# A helical minibinder against a gene transfer agent protein

The target was a gene transfer agent protein from Hyphomicrobiales, possibly a single domain of it: MTGTTHRQFFGDEERDFALPNAQAFELERVTGSGFGALARRILSDDYSLADLHQTIRLALIGGGTDPQEAAALLSAYVYPRPVNEARLLTLSIVGAAYFGTDAEGEKEAQ

The starting binder had 84 residues: MSLEERRRIRRRARRAFRRSQRFPLATGIIAAAAFEAVDEETPEALAEALVEFMEEFVEYLEENPDASEEDIQRYYRRYLRIVA

Co-folded model of the target and the binder:
Amino acid sequence: MTGTTHRQFFGDEERDFALPNAQAFELERVTGSGFGALARRILSDDYSLADLHQTIRLALIGGGTDPQEAAALLSAYVYPRPVNEARLLTLSIVGAAYFGTDAEGEKEAQ
Amino acid sequence: MSLEERRRIRRRARRAFRRSQRFPLATGIIAAAAFEAVDEETPEALAEALVEFMEEFVEYLEENPDASEEDIQRYYRRYLRIVA
């Protein structure tokens, strides 16, 4: 089964990161660019901190985290950490949205 | 690069990225390589090197599920040299 959710340990537990249409459109609005242009900026040296933080925040919300909790998680586990950690997480998130994912435990057929 | 070669590169990149899902510390690195490889402006030689990198890295992770952060950083540095 193909999905678009990236799941990893973040902060103190496993969390889902996803950009369903509502969050993807909001991400384009708050960063001022289309999804493809945003992904390209993240790949180059041309990203802003806002690009990284808005992607993570909206993906937490899209994955089911309450918006107030998503903001608190960024303050606790993103803002004080090296920027490249945030960058690699955003690449996992946008990668899952672009390429799709396989559900865990669904690997018996290829 | 021909259309057929572009399709092959896209298929390989997508497959490698999907295989990387079980290894979350590496997924971002593989996503970076995948996006660069499928970019239409990327030269064929670079795109091929990137998909080969992704396939080798994923194969390594599948064979070494206890790989350390240092092992993953070694692959990240190799990625950075490929795209430099």

The site centred on a helical stretch of the target carrying L91, S92, V94, G95, A96, Y98 and F99. Around it lay the target's R40 and L43, its loop residues H6 and Q8, and a loop beginning at G100. The binder met this surface mainly with helices 1 and 2.

All structures and outcomes here came from prediction, and none was measured. Each design was made from the best one so far, called the parent, and compared with it. Edited positions always refer to the binder.

## The target's central helix and neighbouring loops

The first design changed A to R at position 31, in helix 2, where alanine had rested against target L91. The edit was predicted to strongly disfavor complex formation, and the parent stayed. No reliable bound arrangement emerged. A long, charged arginine probably could not fit a nonpolar space that had held a methyl group.

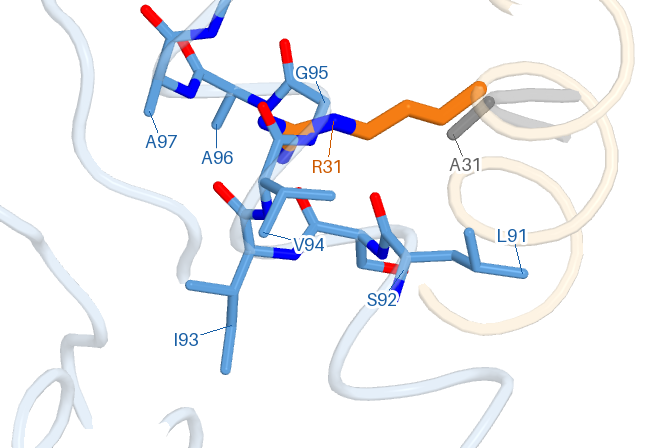
A to R at position 31, laid onto the parent's pose near target L91 through Y98, with the old side chain gray, the new one orange and target residues blue. These views use one predicted model apiece and draw its polar contacts as dashes; the text counts only contacts that most of the models share.

The next design combined R to K at position 18, in helix 1, with G to Y at position 28, in helix 2. R18 had hydrogen-bonded to the backbone of target F99 and touched target G100 and T101, while the G28 backbone had hydrogen-bonded to target S92. Predicted binding under these edits was severely impaired, and the binder could not be placed with confidence. Tyrosine may have held the helices apart, or lysine may have lacked arginine's reach.

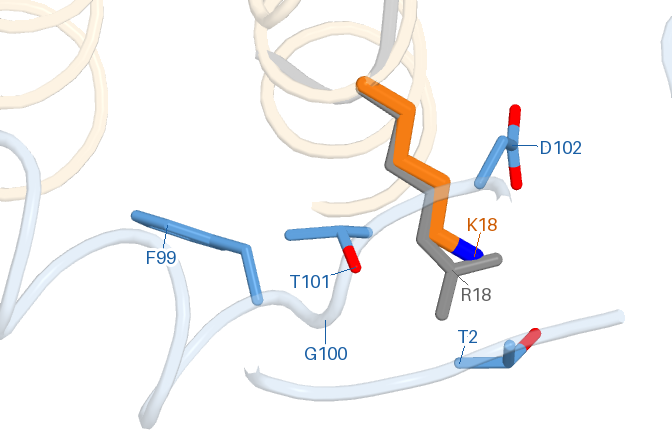
R to K at position 18, laid onto the parent's pose near target F99, G100 and T101.

R to F at position 18 came with F to W at position 35. R18 had met the target's G100 loop, and F35, in helix 2, had nestled among target A39, L43, V94, G95, Y98 and F99. Relative to the parent, computed binding deteriorated sharply, leaving no trustworthy complex. Phenylalanine could not supply arginine's side-chain hydrogen bond, and tryptophan may have overfilled the hydrophobic patch; either could have been responsible.

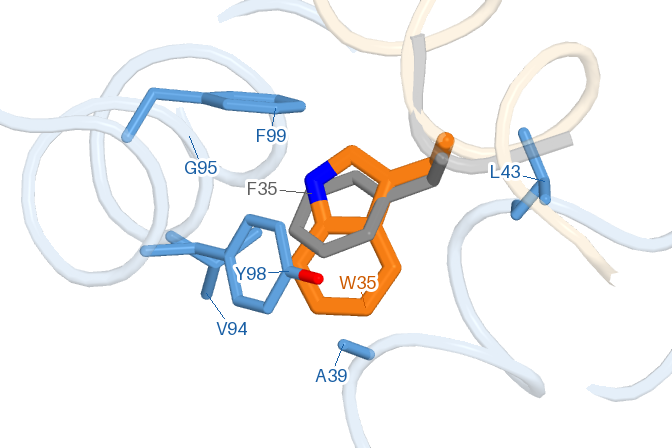
F to W at position 35, among target A39, L43, V94, G95, Y98 and F99.

T to D at position 27 replaced a helix 2 residue that had leaned on target H6 and S92. The prediction flagged a large possible affinity loss. The binder's placement became uncertain, perhaps because partly burying a carboxylate cost more than any new interaction repaid.

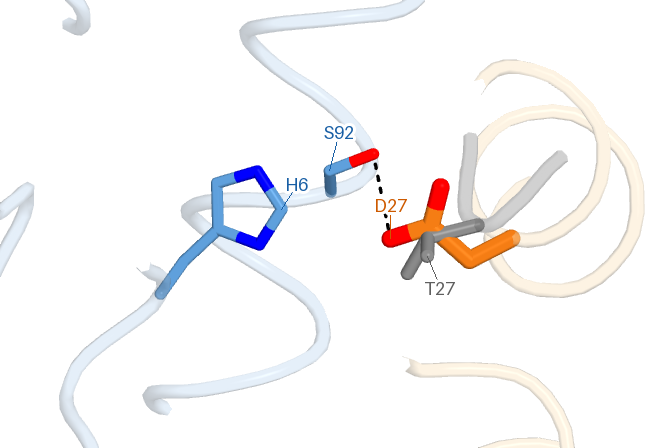
T to D at position 27, beside target H6 and S92.

F to E at position 17 replaced a helix 1 ring that had covered target G95, A96 and F99. With this edit, engagement with the target was expected to be badly impaired, and no dependable complex was found. Glycine and alanine leave a flat face on a helix, and that face probably suited a broad nonpolar ring much better than a charge.

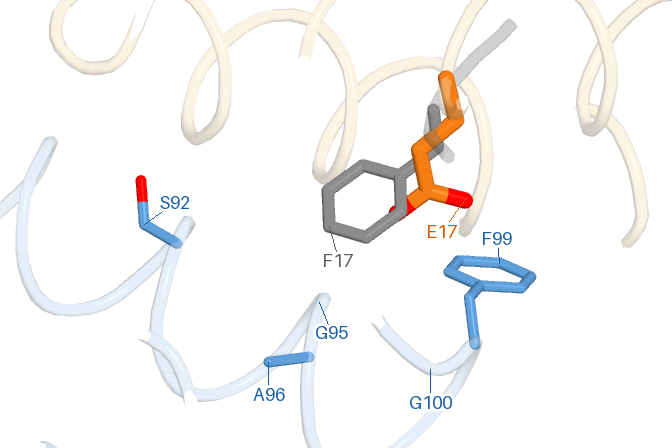
F to E at position 17, facing target G95, A96 and F99.

## Helix 2 and the surface from target L43 to T101

I to M at position 29 was paired with F to I at position 35. I29 had only grazed target L88, whereas F35 had filled the patch around target L43. This binder underperformed the parent in the prediction, though less severely than the earlier designs. M29 still grazed target L88. I35 kept target L43, Y98 and F99 but lost A39, V94 and G95, and binder T27 left target H6. Isoleucine, which branches close to the backbone, may have been poorly shaped for the patch, although methionine could have contributed.

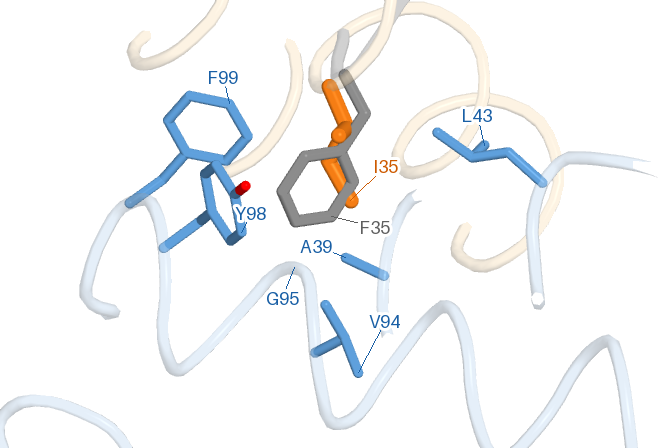
F to I at position 35, with target L43, V94, Y98 and F99.

A to G at position 31 removed the methyl group that had touched target L91. In the model, this strongly disfavored complex formation, and no convincing placement remained. Glycine probably left a gap and made helix 2 more flexible. Together with the arginine result, this suggested a need for a small side chain here.

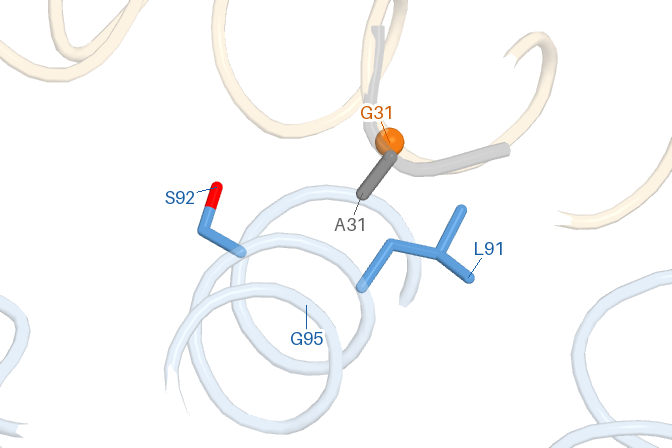
A to G at position 31, near target L91, S92 and G95.

R to E at position 10, in helix 1, came with E to M at position 36, in helix 2. Neither old residue had made steady contact with the target. Predicted binding was improved, and this design became the parent. E10 still made no steady contact, while M36 brushed target L43. Methionine may have extended the hydrophobic edge, or glutamate may have eased repulsion within the arginine-rich first helix; the one faint contact did not settle the matter.

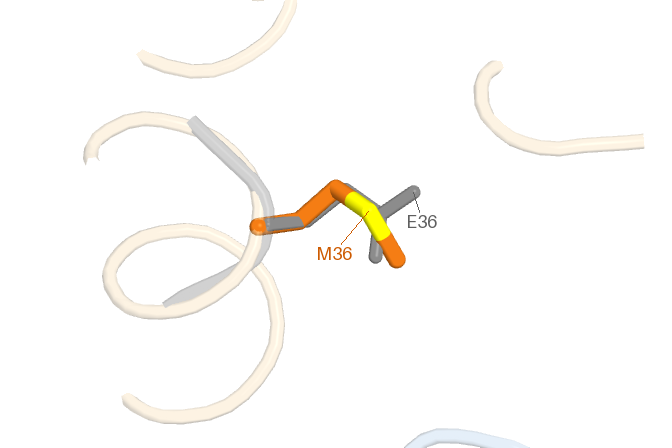
E to M at position 36, with no target residue close enough to be drawn.

The next edits, both in helix 1, were R to A at position 14 and Q to M at position 21. In the new parent, R14 had lain against target F99 and formed a salt bridge with target E108, while Q21 had touched target T101. Against that parent, modelled binding deteriorated greatly. A14 and M21 still reached target F99 and T101 respectively, but the salt bridge was gone. That loss was a plausible cause, though the edits were not separated.

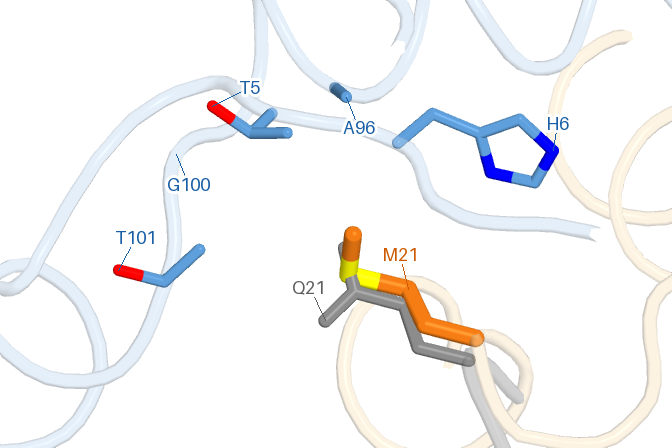
Q to M at position 21, near target T5, H6, G100 and T101.

A to T at position 31 and F to Q at position 35 altered the residues facing target L91 and the L43 patch. The pair was flagged for a large predicted affinity loss, with no reliable complex to inspect. Both edits put polar groups against nonpolar surface, where they probably gave up water without finding hydrogen-bond partners. Threonine may also have been too bulky.

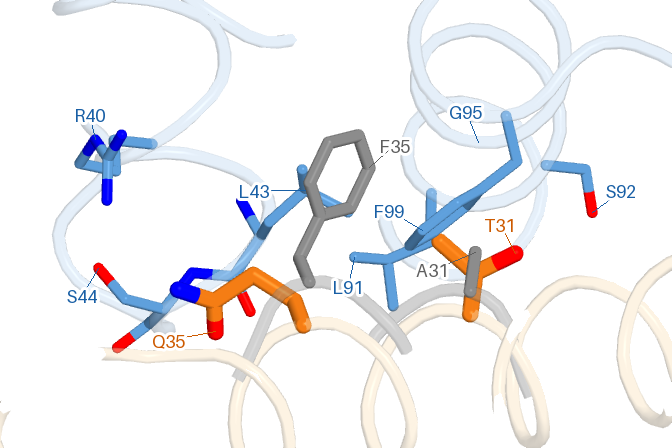
F to Q at position 35 and A to T at position 31, near target L43, L91, G95 and F99.

R to K at position 18 returned, now with G to L at position 28. In this parent, R18 had rested on target G100 and T101, and the G28 backbone had bonded to target S92. With these edits, engagement was expected to be greatly impaired, and the bound arrangement was again unresolved. Crowding at position 28 would explain both this and the tyrosine design, but so could their shared lysine.

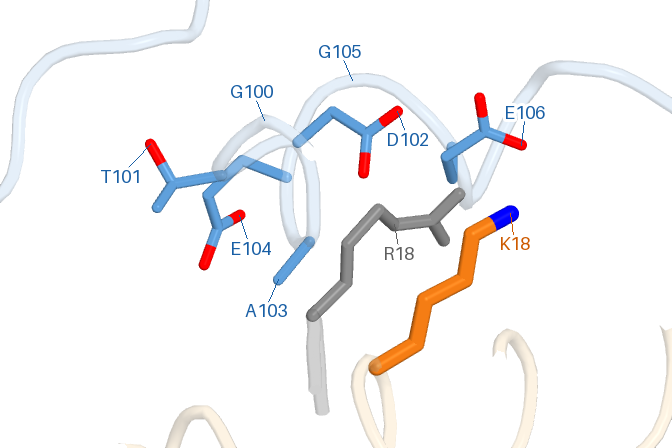
R to K at position 18, alongside target G100 through E106.

## The binder's outer surface and the rim of the site

A to E at position 45, in helix 3, accompanied D to N at position 66, in a loop. Neither position had held a steady target contact. The binder bearing both was predicted to outperform the parent and replaced it. The new residues also stayed out of the interface, but binder Y76, in helix 4, gained a hydrogen bond to target N84. Any benefit was presumably indirect, since contacts at the edited positions did not explain it.

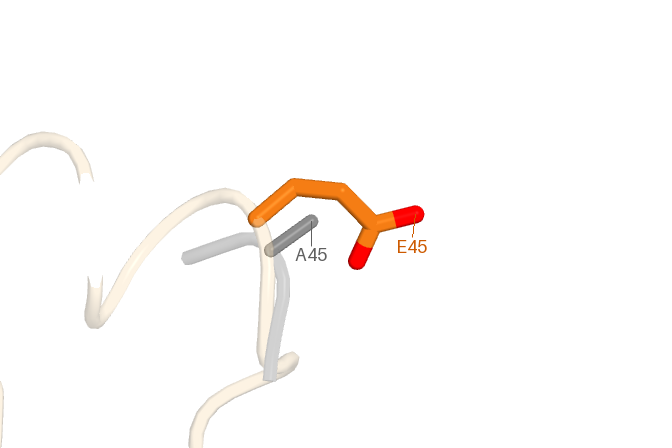
A to E at position 45, with no target residue within drawing distance.

E to Q at position 10 was combined with T to S at position 27. E10 had lacked a steady target partner, and T27 had sat against target H6 and S92. The pair was computed to strongly disfavor complex formation. Q10 remained uninvolved, while S27 traded threonine's packing for a hydrogen bond to target S92. Binder I29 settled onto target L88, and binder M36 left target L43. Threonine's methyl group, also absent from aspartate, may have mattered more than the added bond, though position 10 could have shared the blame.

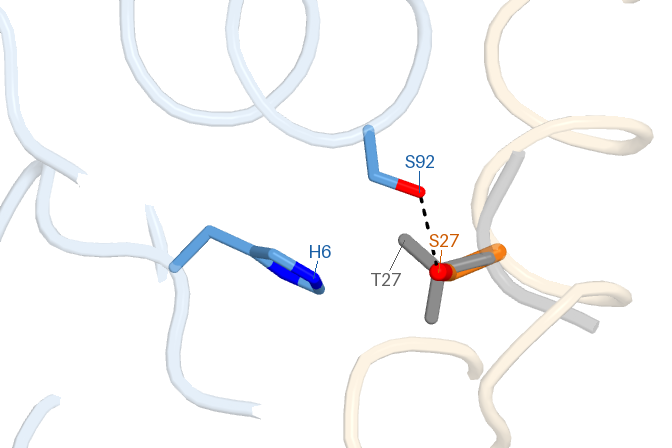
T to S at position 27, beside target H6 and S92.

E to Y at position 10 came with P to D at position 24, early in helix 2. Only the proline had steadily touched the target, at Q8. Predicted binding was much impaired. Y10 reached target F99, and D24 kept target Q8 and hydrogen-bonded to the backbone of target F9, but it also sat near target E14. Repulsion between those two acids, or the loss of proline's rigidity, may have outweighed the new contacts.

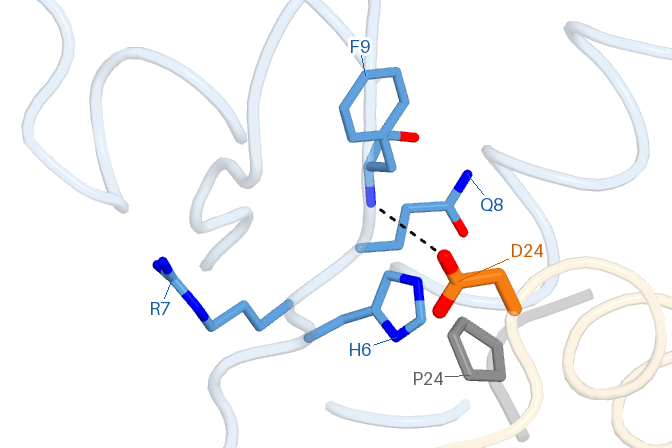
P to D at position 24, near target H6, R7, Q8 and F9.

F to V at position 17 and R to L at position 18 changed neighbours in helix 1. F17 had covered target G95, A96 and F99; R18 had held the target's F99 backbone, G100 and T101, and in this parent also formed a salt bridge with target E106. Relative to the parent, computed binding deteriorated steeply. V17 retained only target F99, and L18 only target T101. Binder R14 and Q21 gained hydrogen bonds to the target backbone, but binder T27 and V38 lost their packing. The shorter side chains probably let the binder shift on the site.

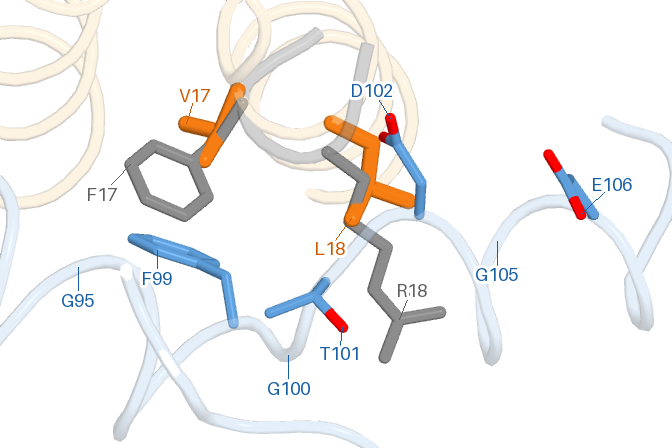
R to L at position 18 and F to V at position 17, near target G95, F99, T101 and E106.

## Along the face of helix 2

R to S at position 15, in helix 1, was joined by G to S at position 28. R15 had touched target E106, and G28 had made its backbone bond to target S92. The prediction flagged a large possible drop in affinity. S15 lost its contact, S28 kept the bond and added contact with target L88, and binder Y76 lost its bond to target N84. Even serine may have wedged the helices apart, although removing a positive charge near the target's acidic loop was another possible cause.

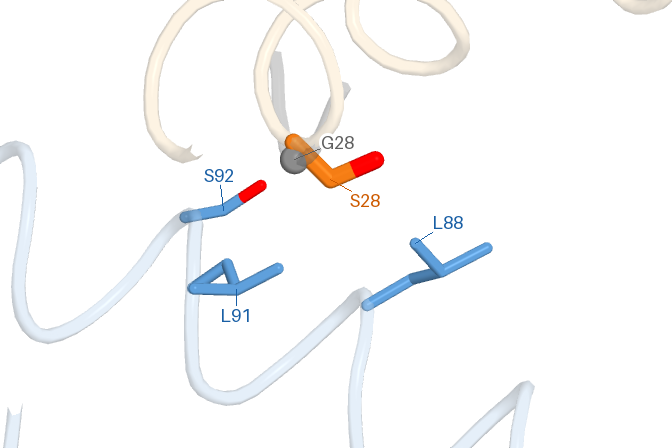
G to S at position 28, near target L88, L91 and S92.

F to L at position 35 was made alone, replacing the ring that had contacted target A39, L43, V94, G95, Y98 and F99. With leucine, engagement was expected to be enhanced, and this design became the parent. L35 gave up target A39 and G95 but kept the rest, including the V94 contact that isoleucine had missed. Binder V38 also gained target Y98. Leucine branches farther from the backbone than isoleucine, so it may have reached into the patch while letting helix 2 sit more snugly than the ring had.

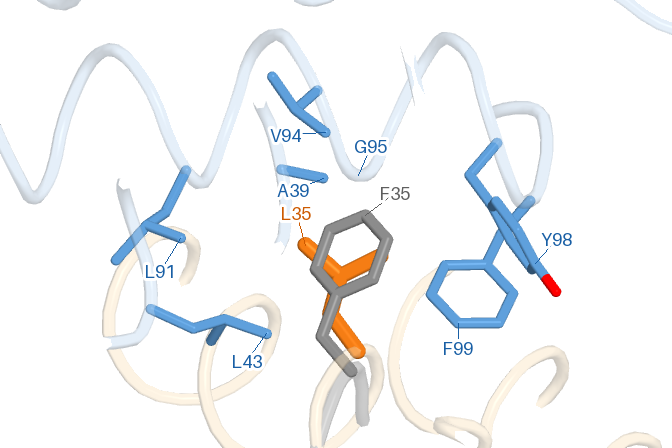
F to L at position 35, among target L43, V94, Y98 and F99.

A to Q at position 31 and A to I at position 34 enlarged two alanines that had touched target L91 and F99 respectively. This binder fell far below the parent in predicted binding and could not be positioned reliably. Crowding at a tightly fitted face was the likely reason, though neither edit was isolated.

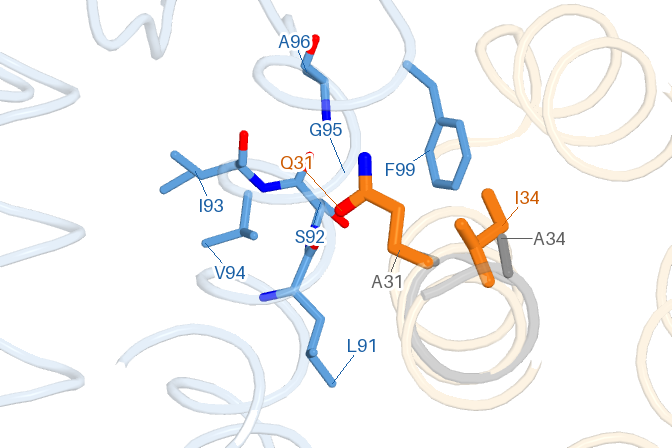
A to Q at position 31 and A to I at position 34, laid onto the parent's pose near target L91, G95 and F99.

E to A at position 5, in helix 1, and R to E at position 81, in helix 4, changed residues with no steady target contact. The pair was predicted to leave complex formation about the same, and the parent was kept. Neither new residue engaged the target, which probably explained the tolerance.

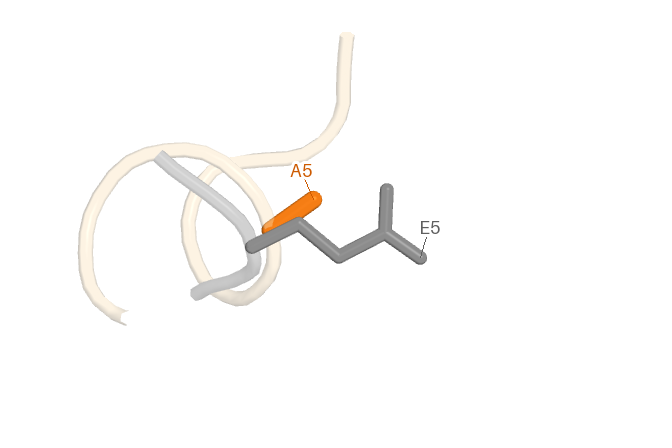
E to A at position 5, with no target residue near enough to be shown.

## The whole interface

The best design overall carried R to E at position 10, F to L at position 35, E to M at position 36, A to E at position 45 and D to N at position 66. Its predicted binding was far better than that of the starting binder, and its interface was modelled with confidence.

Its sequence was: MSLEERRRIERRARRAFRRSQRFPLATGIIAAAALMAVDEETPEELAEALVEFMEEFVEYLEENPNASEEDIQRYYRRYLRIVA

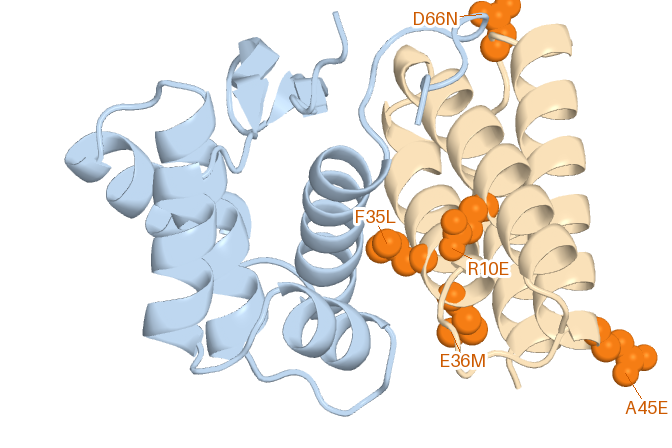
The final complex, with the target pale blue, the binder pale orange and side chains that differ from the start as orange spheres.

The predictions favored a close, nonpolar fit over the target's central helix and L43. On the binder, that meant the ring of F17 over target G95, A96 and F99, alanine at position 31 against target L91, and leucine at position 35 among target L43, V94, Y98 and F99. Binder A34 and V38 completed the cover around target F99.

Around that core, they favored threonine at position 27 and, on evidence from paired edits only, glycine at position 28 and arginines at positions 14 and 18. Binder D39 paired with target R40 and binder Y76 bonded to target N84, though neither was edited. Some edits outside the core helped, for reasons the contacts left unclear. What the predictions argued against was charge at positions 17, 27 or 31, added bulk at positions 28, 31 or 34, and removal of the methyl group at position 31.